# A Nanobody against a Periplasmic Heavy Metal Sensor from *Piscinibacter gummiphilus*

The target is a periplasmic heavy metal sensor from *Piscinibacter gummiphilus*; the sequence may be one domain of it.

Target: MALAVGLATGCSAWRHTPEQKMAHELQALQQAVPQHVTDPARAARLSEAIRGLDTDLTEFRREFTTMREDLRAANARPDVTRPELEQLIDGYDTRRKALRTRVLARHAEMIAATTADEWAALAKHERKALSAAME

Starting nanobody, numbered sequentially along the chain: QVQLVESGGGLVQPRGSLRLSCAASGFTFSTNYMSWYRQAPGKEREMVSTISPMGGVTNYSDSVKGRFTISRDNAKNTVYLHMNSLKPEDTAVYYCNASDVEGLPWGQGTQVTVSS

Modelled complex:
């Protein structure tokens, strides 16, 4: 028995998961700090804010995927009620709003630690990480 | 007022099984993550397992993965820990708590003792 591999097509068969894309961009953001921010105190604050963002986005992704699996589990129960589903969604919404507030605070910290020119060089990594977190 | 009452512990032989229960009251059980923790003598309390509000996602520490199963019954406000293939290293007081709610009191716990 042989598995057919698409070697002859010239097409890439691999895909990055949202988590992999997010981690890649946050790592790139951290690595770019010393390349663009020369003041050691501001660079340190920026790196700390990026670590906080990494933690918060990782938690955001985990909560998002957990909510989807919980909704599937609830929907599979013939005895689930509308109030149970509403309470579940409300609980997840509350946690997501708290995480959104933390992410916005991290963004503000990064803006405060950079000049406009420095941030212009770094912003693409944050934008891509946020986009991946929402996939 | 919040109450967490663990039960089902006892003395068991190695490779034996136990089923722990935790009855919860005083907070909205069905919207929170529930977790089992354990504390062996002289050690800090450690997380053993966690379960999402509707049971869609479960997680386990490496030391119990494959041997323990967490479950919940939201109609009974109860979380369970099915423990199989027990080892002397599993000897501890076991506690439950809502891991996504701050400041909830701990229950008395339930003692699990695995003889050697």
């Amino acid at each position: 028995m042989a598995l057919a591999v698409g070697l002859a097509t010239g097409c890439s068969a691999w895909r990055h998961t949202p988590e992999q894309k997010m981690a890649h961009e946050l790592q790139a953001l951290q690595q770019a700090v010393p390349q663009h921010v020369t003041d050691p105190a501001r660079a340190a604050r920026l790196s700390e804010a990026i670590r906080g963002l990494d933690t918060d986005l990782t938690e955001f992704r985990r909560e998002f995927t957990t909510m989807r699996e919980d909704l599937r589990a609830a929907n599979a129960r013939p005895d689930v009620t509308r109030p149970e589903l509403e309470q579940l969604i409300d609980g997840y919404d509350t946690r997501r709003k708290a995480l959104r507030t933390r992410v916005l605070a991290r963004h503000a910290e990064m803006i405060a630690a950079t000049t406009a020119d420095e941030w212009a060089a770094l912003a693409k990594h944050e934008r891509k990480a946020l986009s991946a977190a929402m996939e | 007022q919040v109450q967490l009452v663990e039960s089902g512990g006892g003395l068991v032989q190695p490779r034996g099984s136990l089923r722990l229960s935790c009855a919860a009251s005083g907070f909205t059980f069905s919207t929170n993550y529930m977790s089992w923790y354990r504390q062996a003598p002289g050690k800090e309390r450690e997380m053993v397992s966690t379960i999402s509000p509707m049971g869609g996602v479960t997680n386990y520490s490496d030391s119990v993965k494959g041997r323990f199963t967490i479950s919940r019954d939201n109609a009974k406000n109860t979380v369970y820990l099915h423990m199989n293939s027990l080892k002397p290293e599993d000897t501890a007081v076991y506690y439950c708590n809502a891991s996504d709610v701050e400041g909830l009191p701990w229950g008395q716990g339930t003692q699990v003792t695995v003889s050697s």

The structures and the changes in binding described here were all computed by a model that judges predicted interfaces; none were measured.

## The CDR2 turn and position 33

The first variant carried S52L and G55S, both in the binder's CDR2. Predicted affinity decreased, so the starting design remained the baseline. S52L exchanged a small polar side chain for a larger greasy one, while G55S put a hydroxyl where there had been no side chain. Neither the baseline nor the variant had a reliable modelled pose, so the contacts cannot explain the result.

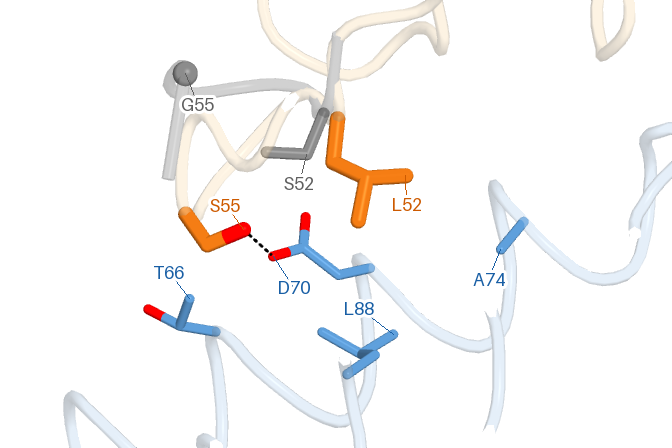
Close-up of S52L and G55S, with the old binder laid onto the new pose, near target residues T66, D70, A74 and L88; old side chains are gray, new ones orange and target residues blue. Throughout, dashed lines are the polar contacts of just the one model drawn; a bond that most other predictions lack is treated as absent in the text.

Y33H in CDR1 was then paired with G56Y in CDR2. The pair was expected to hurt binding, and the baseline stood. Y33H gave up a large aromatic phenol for a smaller imidazole, and G56Y placed a bulky ring on a bare glycine. Again there was no trustworthy pose on either side of the comparison, and the cause stays open.

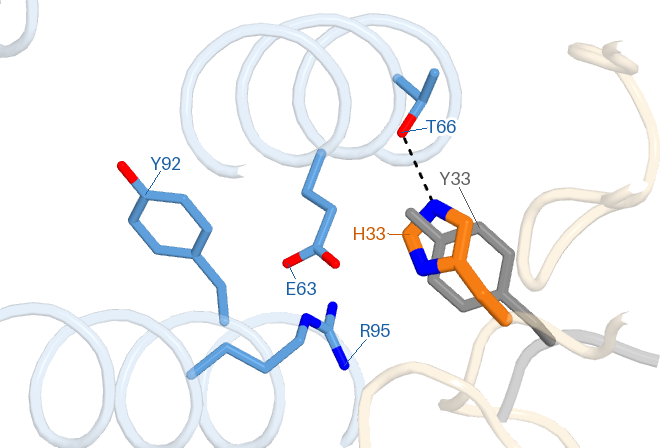
Close-up of Y33H near target residues E63, T66, Y92 and R95.

## CDR1 position 31 and CDR2 position 53

The next variant combined T31I in CDR1 with P53I in CDR2. Predicted affinity increased by a large margin, and both replacements were carried into a new baseline. The model now had a confident pose. In it, I31 lay against the target's Q87 and G91, while I53 packed on L88 and Y92 and its backbone hydrogen-bonded to D70. Greasy side chains probably suit the nonpolar surface of L88 and Y92, though the pair was never split to show which replacement mattered more.

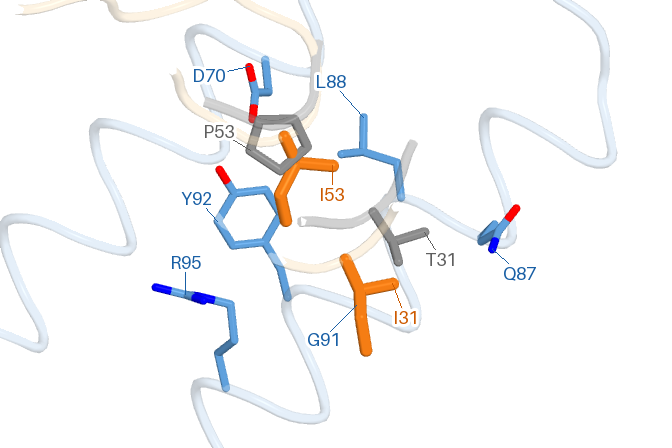
Close-up of T31I and P53I near target residues D70, Q87, L88, G91, Y92 and R95.

## The CDR1 tip and CDR2 position 52

S30G and I31H altered two neighbors in CDR1. Together they were expected to help, and the variant became the baseline. Position 30 lost its hydrogen bond to the target's Q87, keeping only a faint contact there. H31 still packed on Q87 and G91, and also reached D90. A polar ring may sit more comfortably beside the acidic D90 than isoleucine did.

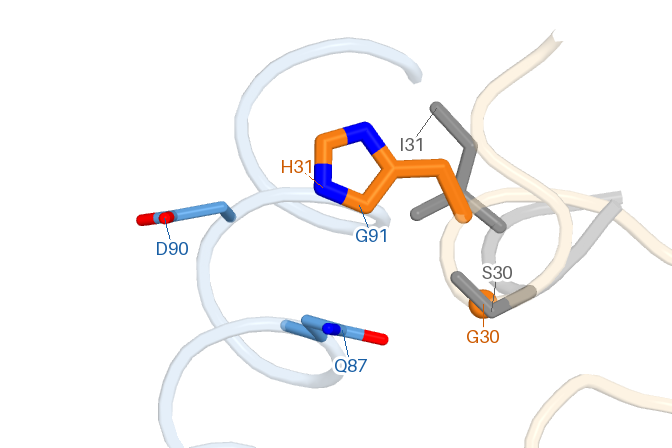
Close-up of S30G and I31H near target residues Q87, D90 and G91.

Two positively charged side chains came next: H31K in CDR1 and S52R in CDR2. This variant was expected to hurt binding badly and was set aside. In the baseline, H31 touched the target's Q87, D90 and G91, and S52 hydrogen-bonded to D70; with the replacements, no dependable pose remained. Nearby acids might seem to invite positive charge, but these long side chains may have been too large for the space.

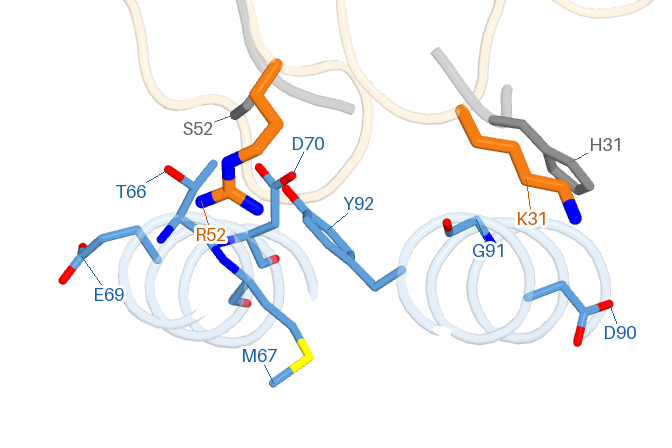
Close-up of H31K and S52R, with the variant laid onto the earlier design's pose, near target residues T66, M67, E69, D70, D90, G91 and Y92.

## The CDR2 glycines and their neighbor

G55W and G56A gave side chains to two adjacent glycines. Predicted affinity decreased sharply, and the baseline was kept. Both glycines had used their backbones to hydrogen-bond to the target's D70, and the confident pose disappeared with the change. Added bulk may have kept the loop from lying close to D70, although the pair does not show whether tryptophan, alanine or both did the damage.

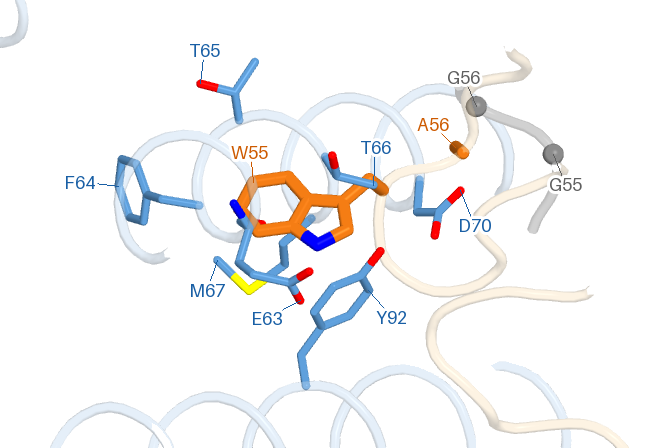
Close-up of G55W and G56A, with the variant laid onto the earlier design's pose, near target residues E63, F64, T65, T66, M67, D70 and Y92.

I53R was tested together with a second instance of G56A. The variant was expected to be far weaker than the baseline, which did not change. I53 had packed on the target's L88, G91 and Y92, with its backbone bonded to D70; neither it nor position 56 had a reliable pose afterwards. A charged arginine is a poor chemical match for a greasy contact, but G56A may have contributed too.

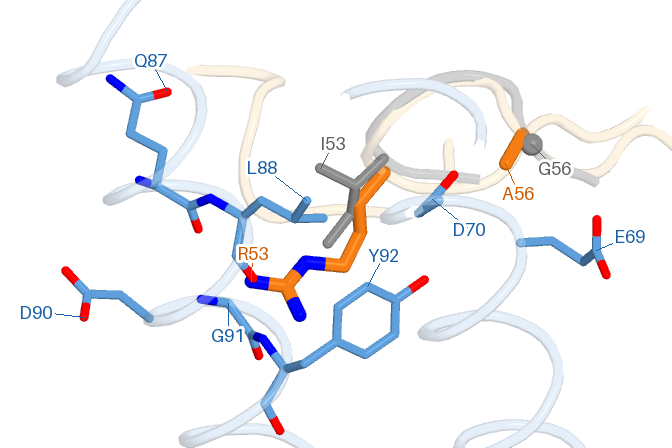
Close-up of I53R and G56A, with the variant laid onto the earlier design's pose, near target residues E69, D70, Q87, L88, D90, G91 and Y92.

## The CDR1 tip

G30N and H31Q returned to the tip of CDR1. Predicted affinity was essentially unchanged, and the variant was not carried forward. N30 made no more than the slight contact with the target's Q87 that G30 had made. Q31 lost the contact with D90 but gained a side-chain hydrogen bond to the backbone of Q87, still packing on Q87 and G91. One polar contact seems to have made up for the other.

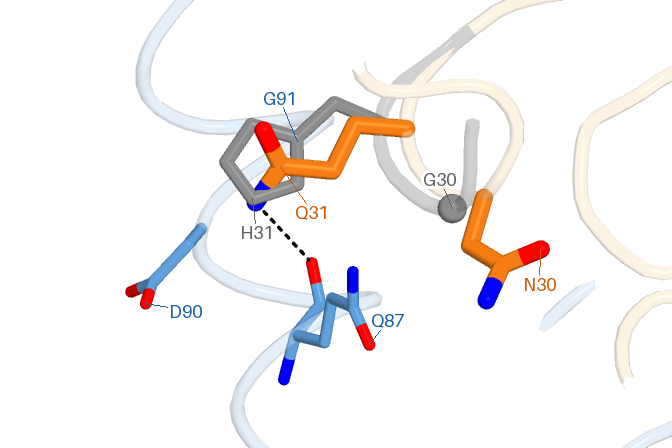
Close-up of G30N and H31Q near target residues Q87, D90 and G91.

H31S was joined by N32Y, also in CDR1. The variant was expected to help, and it replaced the baseline. S31 gave up the histidine's packing for a side-chain hydrogen bond to the backbone of the target's Q87. Around it, T28 now packed on Q87 and the backbone of G30 bonded to it, while Y33 lost its packing on T66 and D100 its packing on R95. The small serine may have let the loop sit closer to Q87. Y32 had no steady contact with the target, so its share of the gain is unclear.

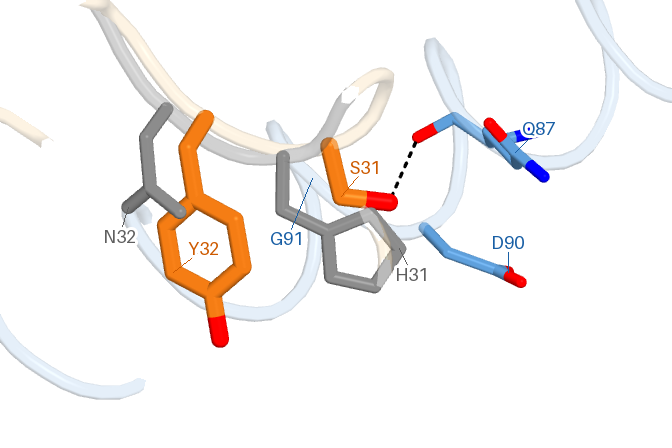
Close-up of H31S and N32Y near target residues Q87, D90 and G91.

## M54, D100 and the aromatic positions

M54D in CDR2 was paired with D100P in CDR3. Predicted affinity decreased greatly, leaving the baseline in place. M54 had packed on the target's D70, A74 and L88, with its backbone bonded to D70, and D100 had formed a salt bridge with R95. No confident pose survived. M54D would set one acid beside another, and D100P removes the charge that paired with R95; either could be responsible.

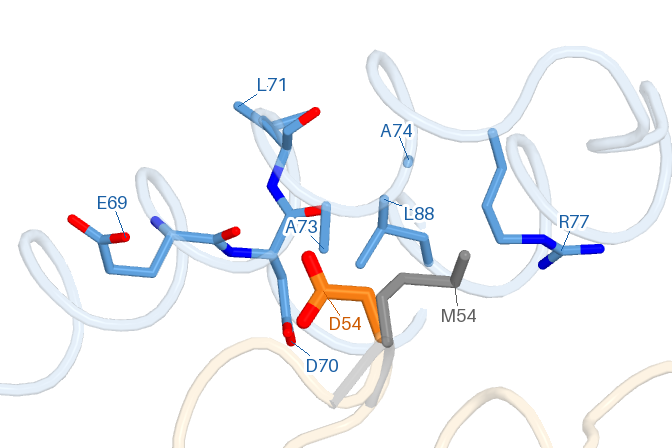
Close-up of M54D, with the variant laid onto the earlier design's pose, near target residues E69, D70, L71, A73, A74, R77 and L88.

Y33H appeared again, this time with I53W. The combination was expected to hurt severely, and the baseline held. Y33 had hydrogen-bonded to the target's E63 and Y92 and packed on E63, Y92 and R95, while I53 covered L88, G91 and Y92. Both sets of contacts went with the confident pose. Tryptophan is greasy like isoleucine but much larger, so size may be the problem at position 53.

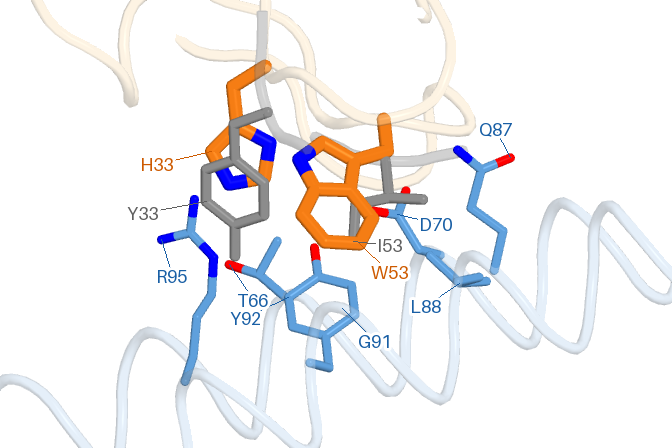
Close-up of Y33H and I53W near target residues T66, D70, Q87, L88, G91, Y92 and R95.

G30Y and D100W placed large aromatic rings in CDR1 and CDR3. Predicted affinity fell steeply, and neither replacement was kept. The baseline's G30 had made a backbone hydrogen bond to the target's Q87, and its D100 a salt bridge with R95; the variant had no reliable pose. Tryptophan cannot replace the negative charge facing R95, though the bulk added at position 30 may also have counted.

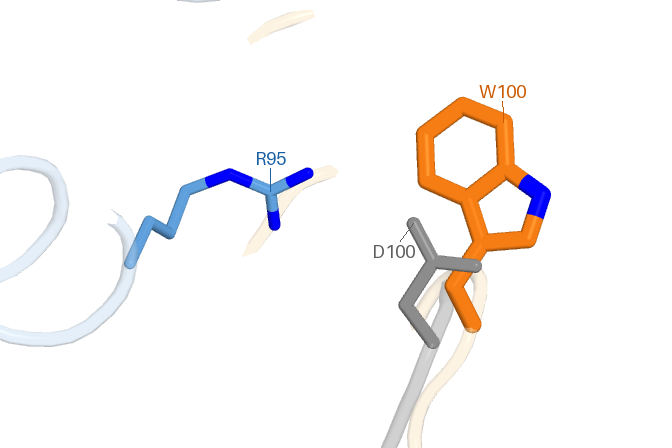
Close-up of D100W, with the variant laid onto the earlier design's pose, near target residue R95.

I53W was also tried beside M54R, changing two neighbors in CDR2. This was expected to hurt binding greatly, and the baseline stayed. The two original side chains had shared the target's L88, with I53 also on G91 and Y92 and M54 on D70 and A74. None of this could be modelled with confidence in the variant. Two much bulkier side chains may simply not have fitted there.

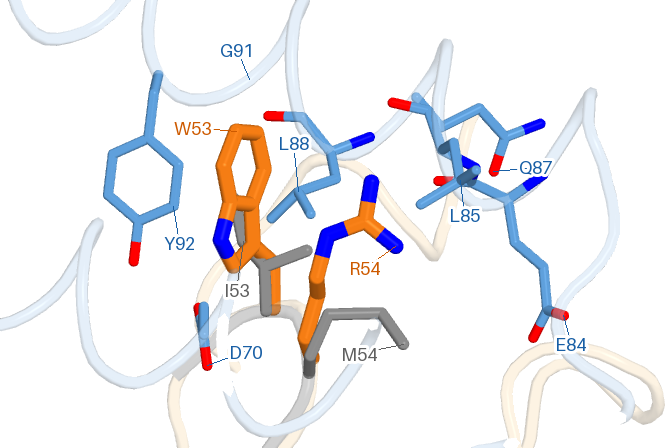
Close-up of I53W and M54R, with the variant laid onto the earlier design's pose, near target residues D70, E84, L85, Q87, L88, G91 and Y92.

## The edges of the CDR2 contact

V57G in CDR2 was combined with S99L in CDR3. Predicted affinity decreased strongly, and the baseline was retained. V57 had packed on the target's T66 and E69, contact that a glycine has no side chain to make. S99 had no steady contact with the target, so the effect of S99L cannot be read from the interface.

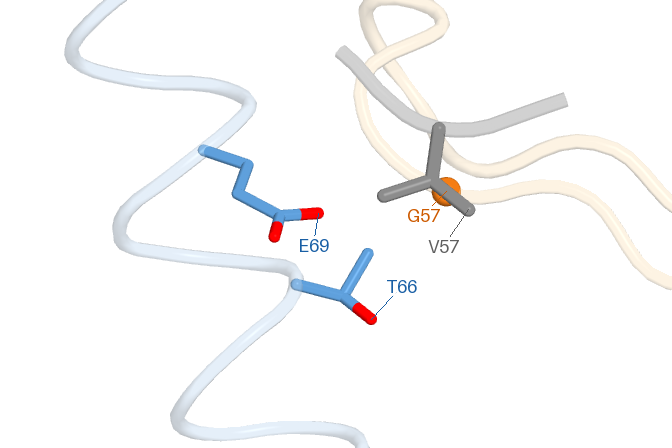
Close-up of V57G near target residues T66 and E69.

S31K and S52K replaced two small serines with lysines. The variant was expected to be much weaker and was not adopted. S31 had hydrogen-bonded to the backbone of the target's Q87 and S52 to D70, and the confident pose was lost. As with the earlier lysine and arginine at these positions, length may have outweighed any attraction to D70.

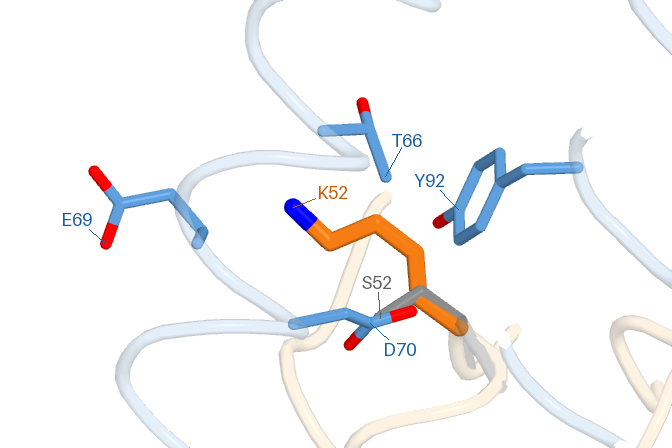
Close-up of S52K, with the variant laid onto the earlier design's pose, near target residues T66, E69, D70 and Y92.

## Position 53 and its surroundings

I53V trimmed the CDR2 side chain slightly, alongside S99D in CDR3. Predicted affinity decreased, and the baseline remained. V53 kept the backbone bond to the target's D70 and the packing on L88, but lost G91 and Y92. The smaller side chain probably covered less greasy surface. A new backbone bond from S31 to R95 and packing of Y33 on T66 did not compensate, and D99 made no steady contact.

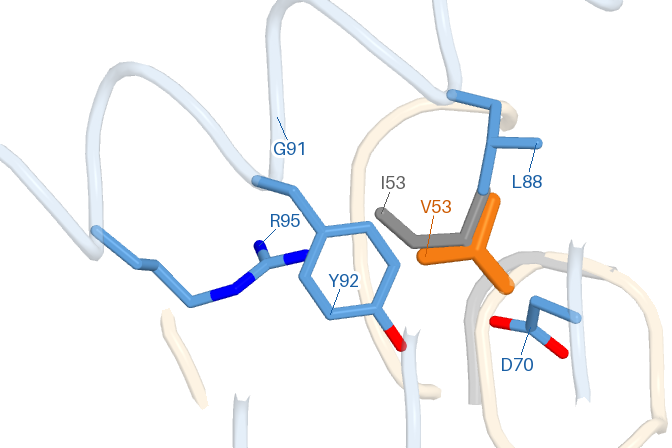
Close-up of I53V near target residues D70, L88, G91, Y92 and R95.

I53L kept the size and greasiness of position 53, while G30S altered CDR1. The variant was expected to hurt, and the baseline was unchanged. L53 held every contact of I53 and added the target's R95; S30 hydrogen-bonded to Q87 and packed on it. Elsewhere, however, T28 lost its packing on Q87, S31 lost its bond to that residue's backbone, and D100 came near the like-charged E59. Those losses may outweigh the gains.

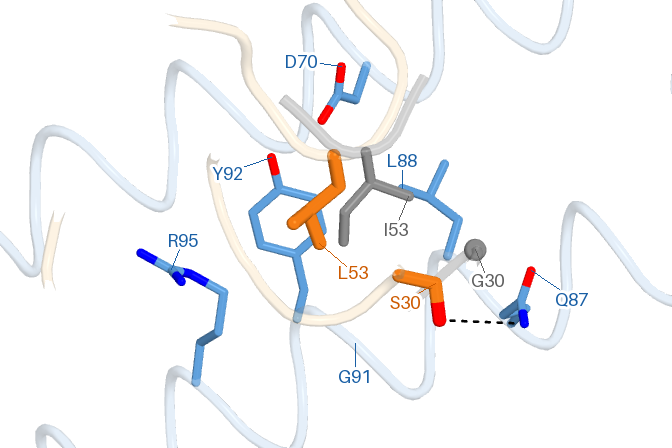
Close-up of G30S and I53L near target residues D70, Q87, L88, G91, Y92 and R95.

Y33S and I53T put small polar side chains at both positions. Predicted affinity decreased, and neither was carried forward. S33 had no steady contact with the target, losing the tyrosine's bonds to E63 and Y92 and its packing on E63, Y92 and R95. T53 kept the bond to D70 and the packing on L88, but not G91 or Y92. The loss of aromatic and greasy surface probably accounts for the drop.

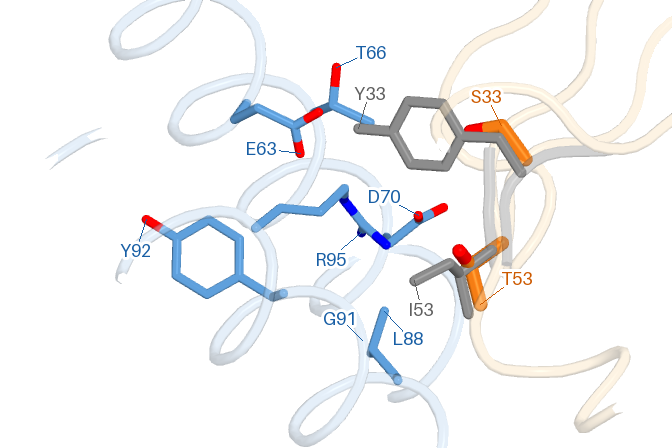
Close-up of Y33S and I53T near target residues E63, T66, D70, L88, G91, Y92 and R95.

## The complete interface

The best design overall was the baseline that had gained H31S and N32Y, on top of S30G and P53I. Its predicted affinity was far higher than that of the starting nanobody.

Final nanobody: QVQLVESGGGLVQPRGSLRLSCAASGFTFGSYYMSWYRQAPGKEREMVSTISIMGGVTNYSDSVKGRFTISRDNAKNTVYLHMNSLKPEDTAVYYCNASDVEGLPWGQGTQVTVSS

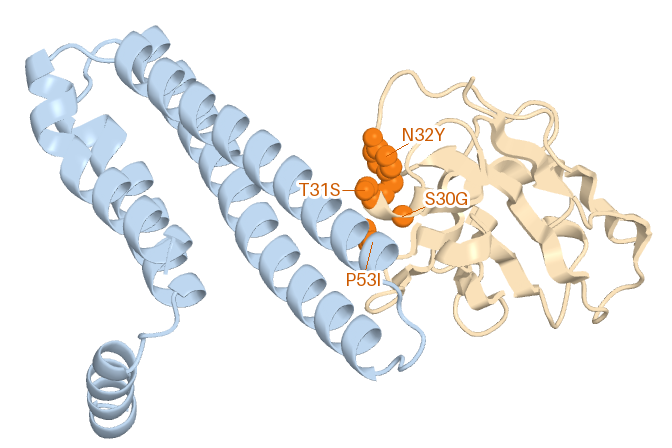
The whole final complex, with the target pale blue, the binder pale orange, and the side chains that differ from the start shown as orange spheres.

## What this target wants from a binder

The predictions favor a CDR2 that lies close to the target's D70. They keep serine at position 52 and glycine at 55 and 56, where every larger side chain tried came with a loss. Position 53 wants a medium-sized greasy side chain against L88, G91 and Y92: isoleucine did best, while arginine, tryptophan, valine, leucine and threonine all appeared in weaker variants. Methionine at 54 and valine at 57 add further packing.

In CDR1, position 31 favors a small polar side chain that can bond to the backbone of Q87, and glycine serves well at 30. Tyrosine at 33 reaches E63, Y92 and R95, which neither histidine nor serine matched. In CDR3, an acid at 100 pairs with R95.

What to avoid is bulk at the tight positions, lysine at 31, lysine or arginine at 52, and the loss of the acid at 100. Because replacements were always made in pairs, these remain leanings about single positions, not proofs.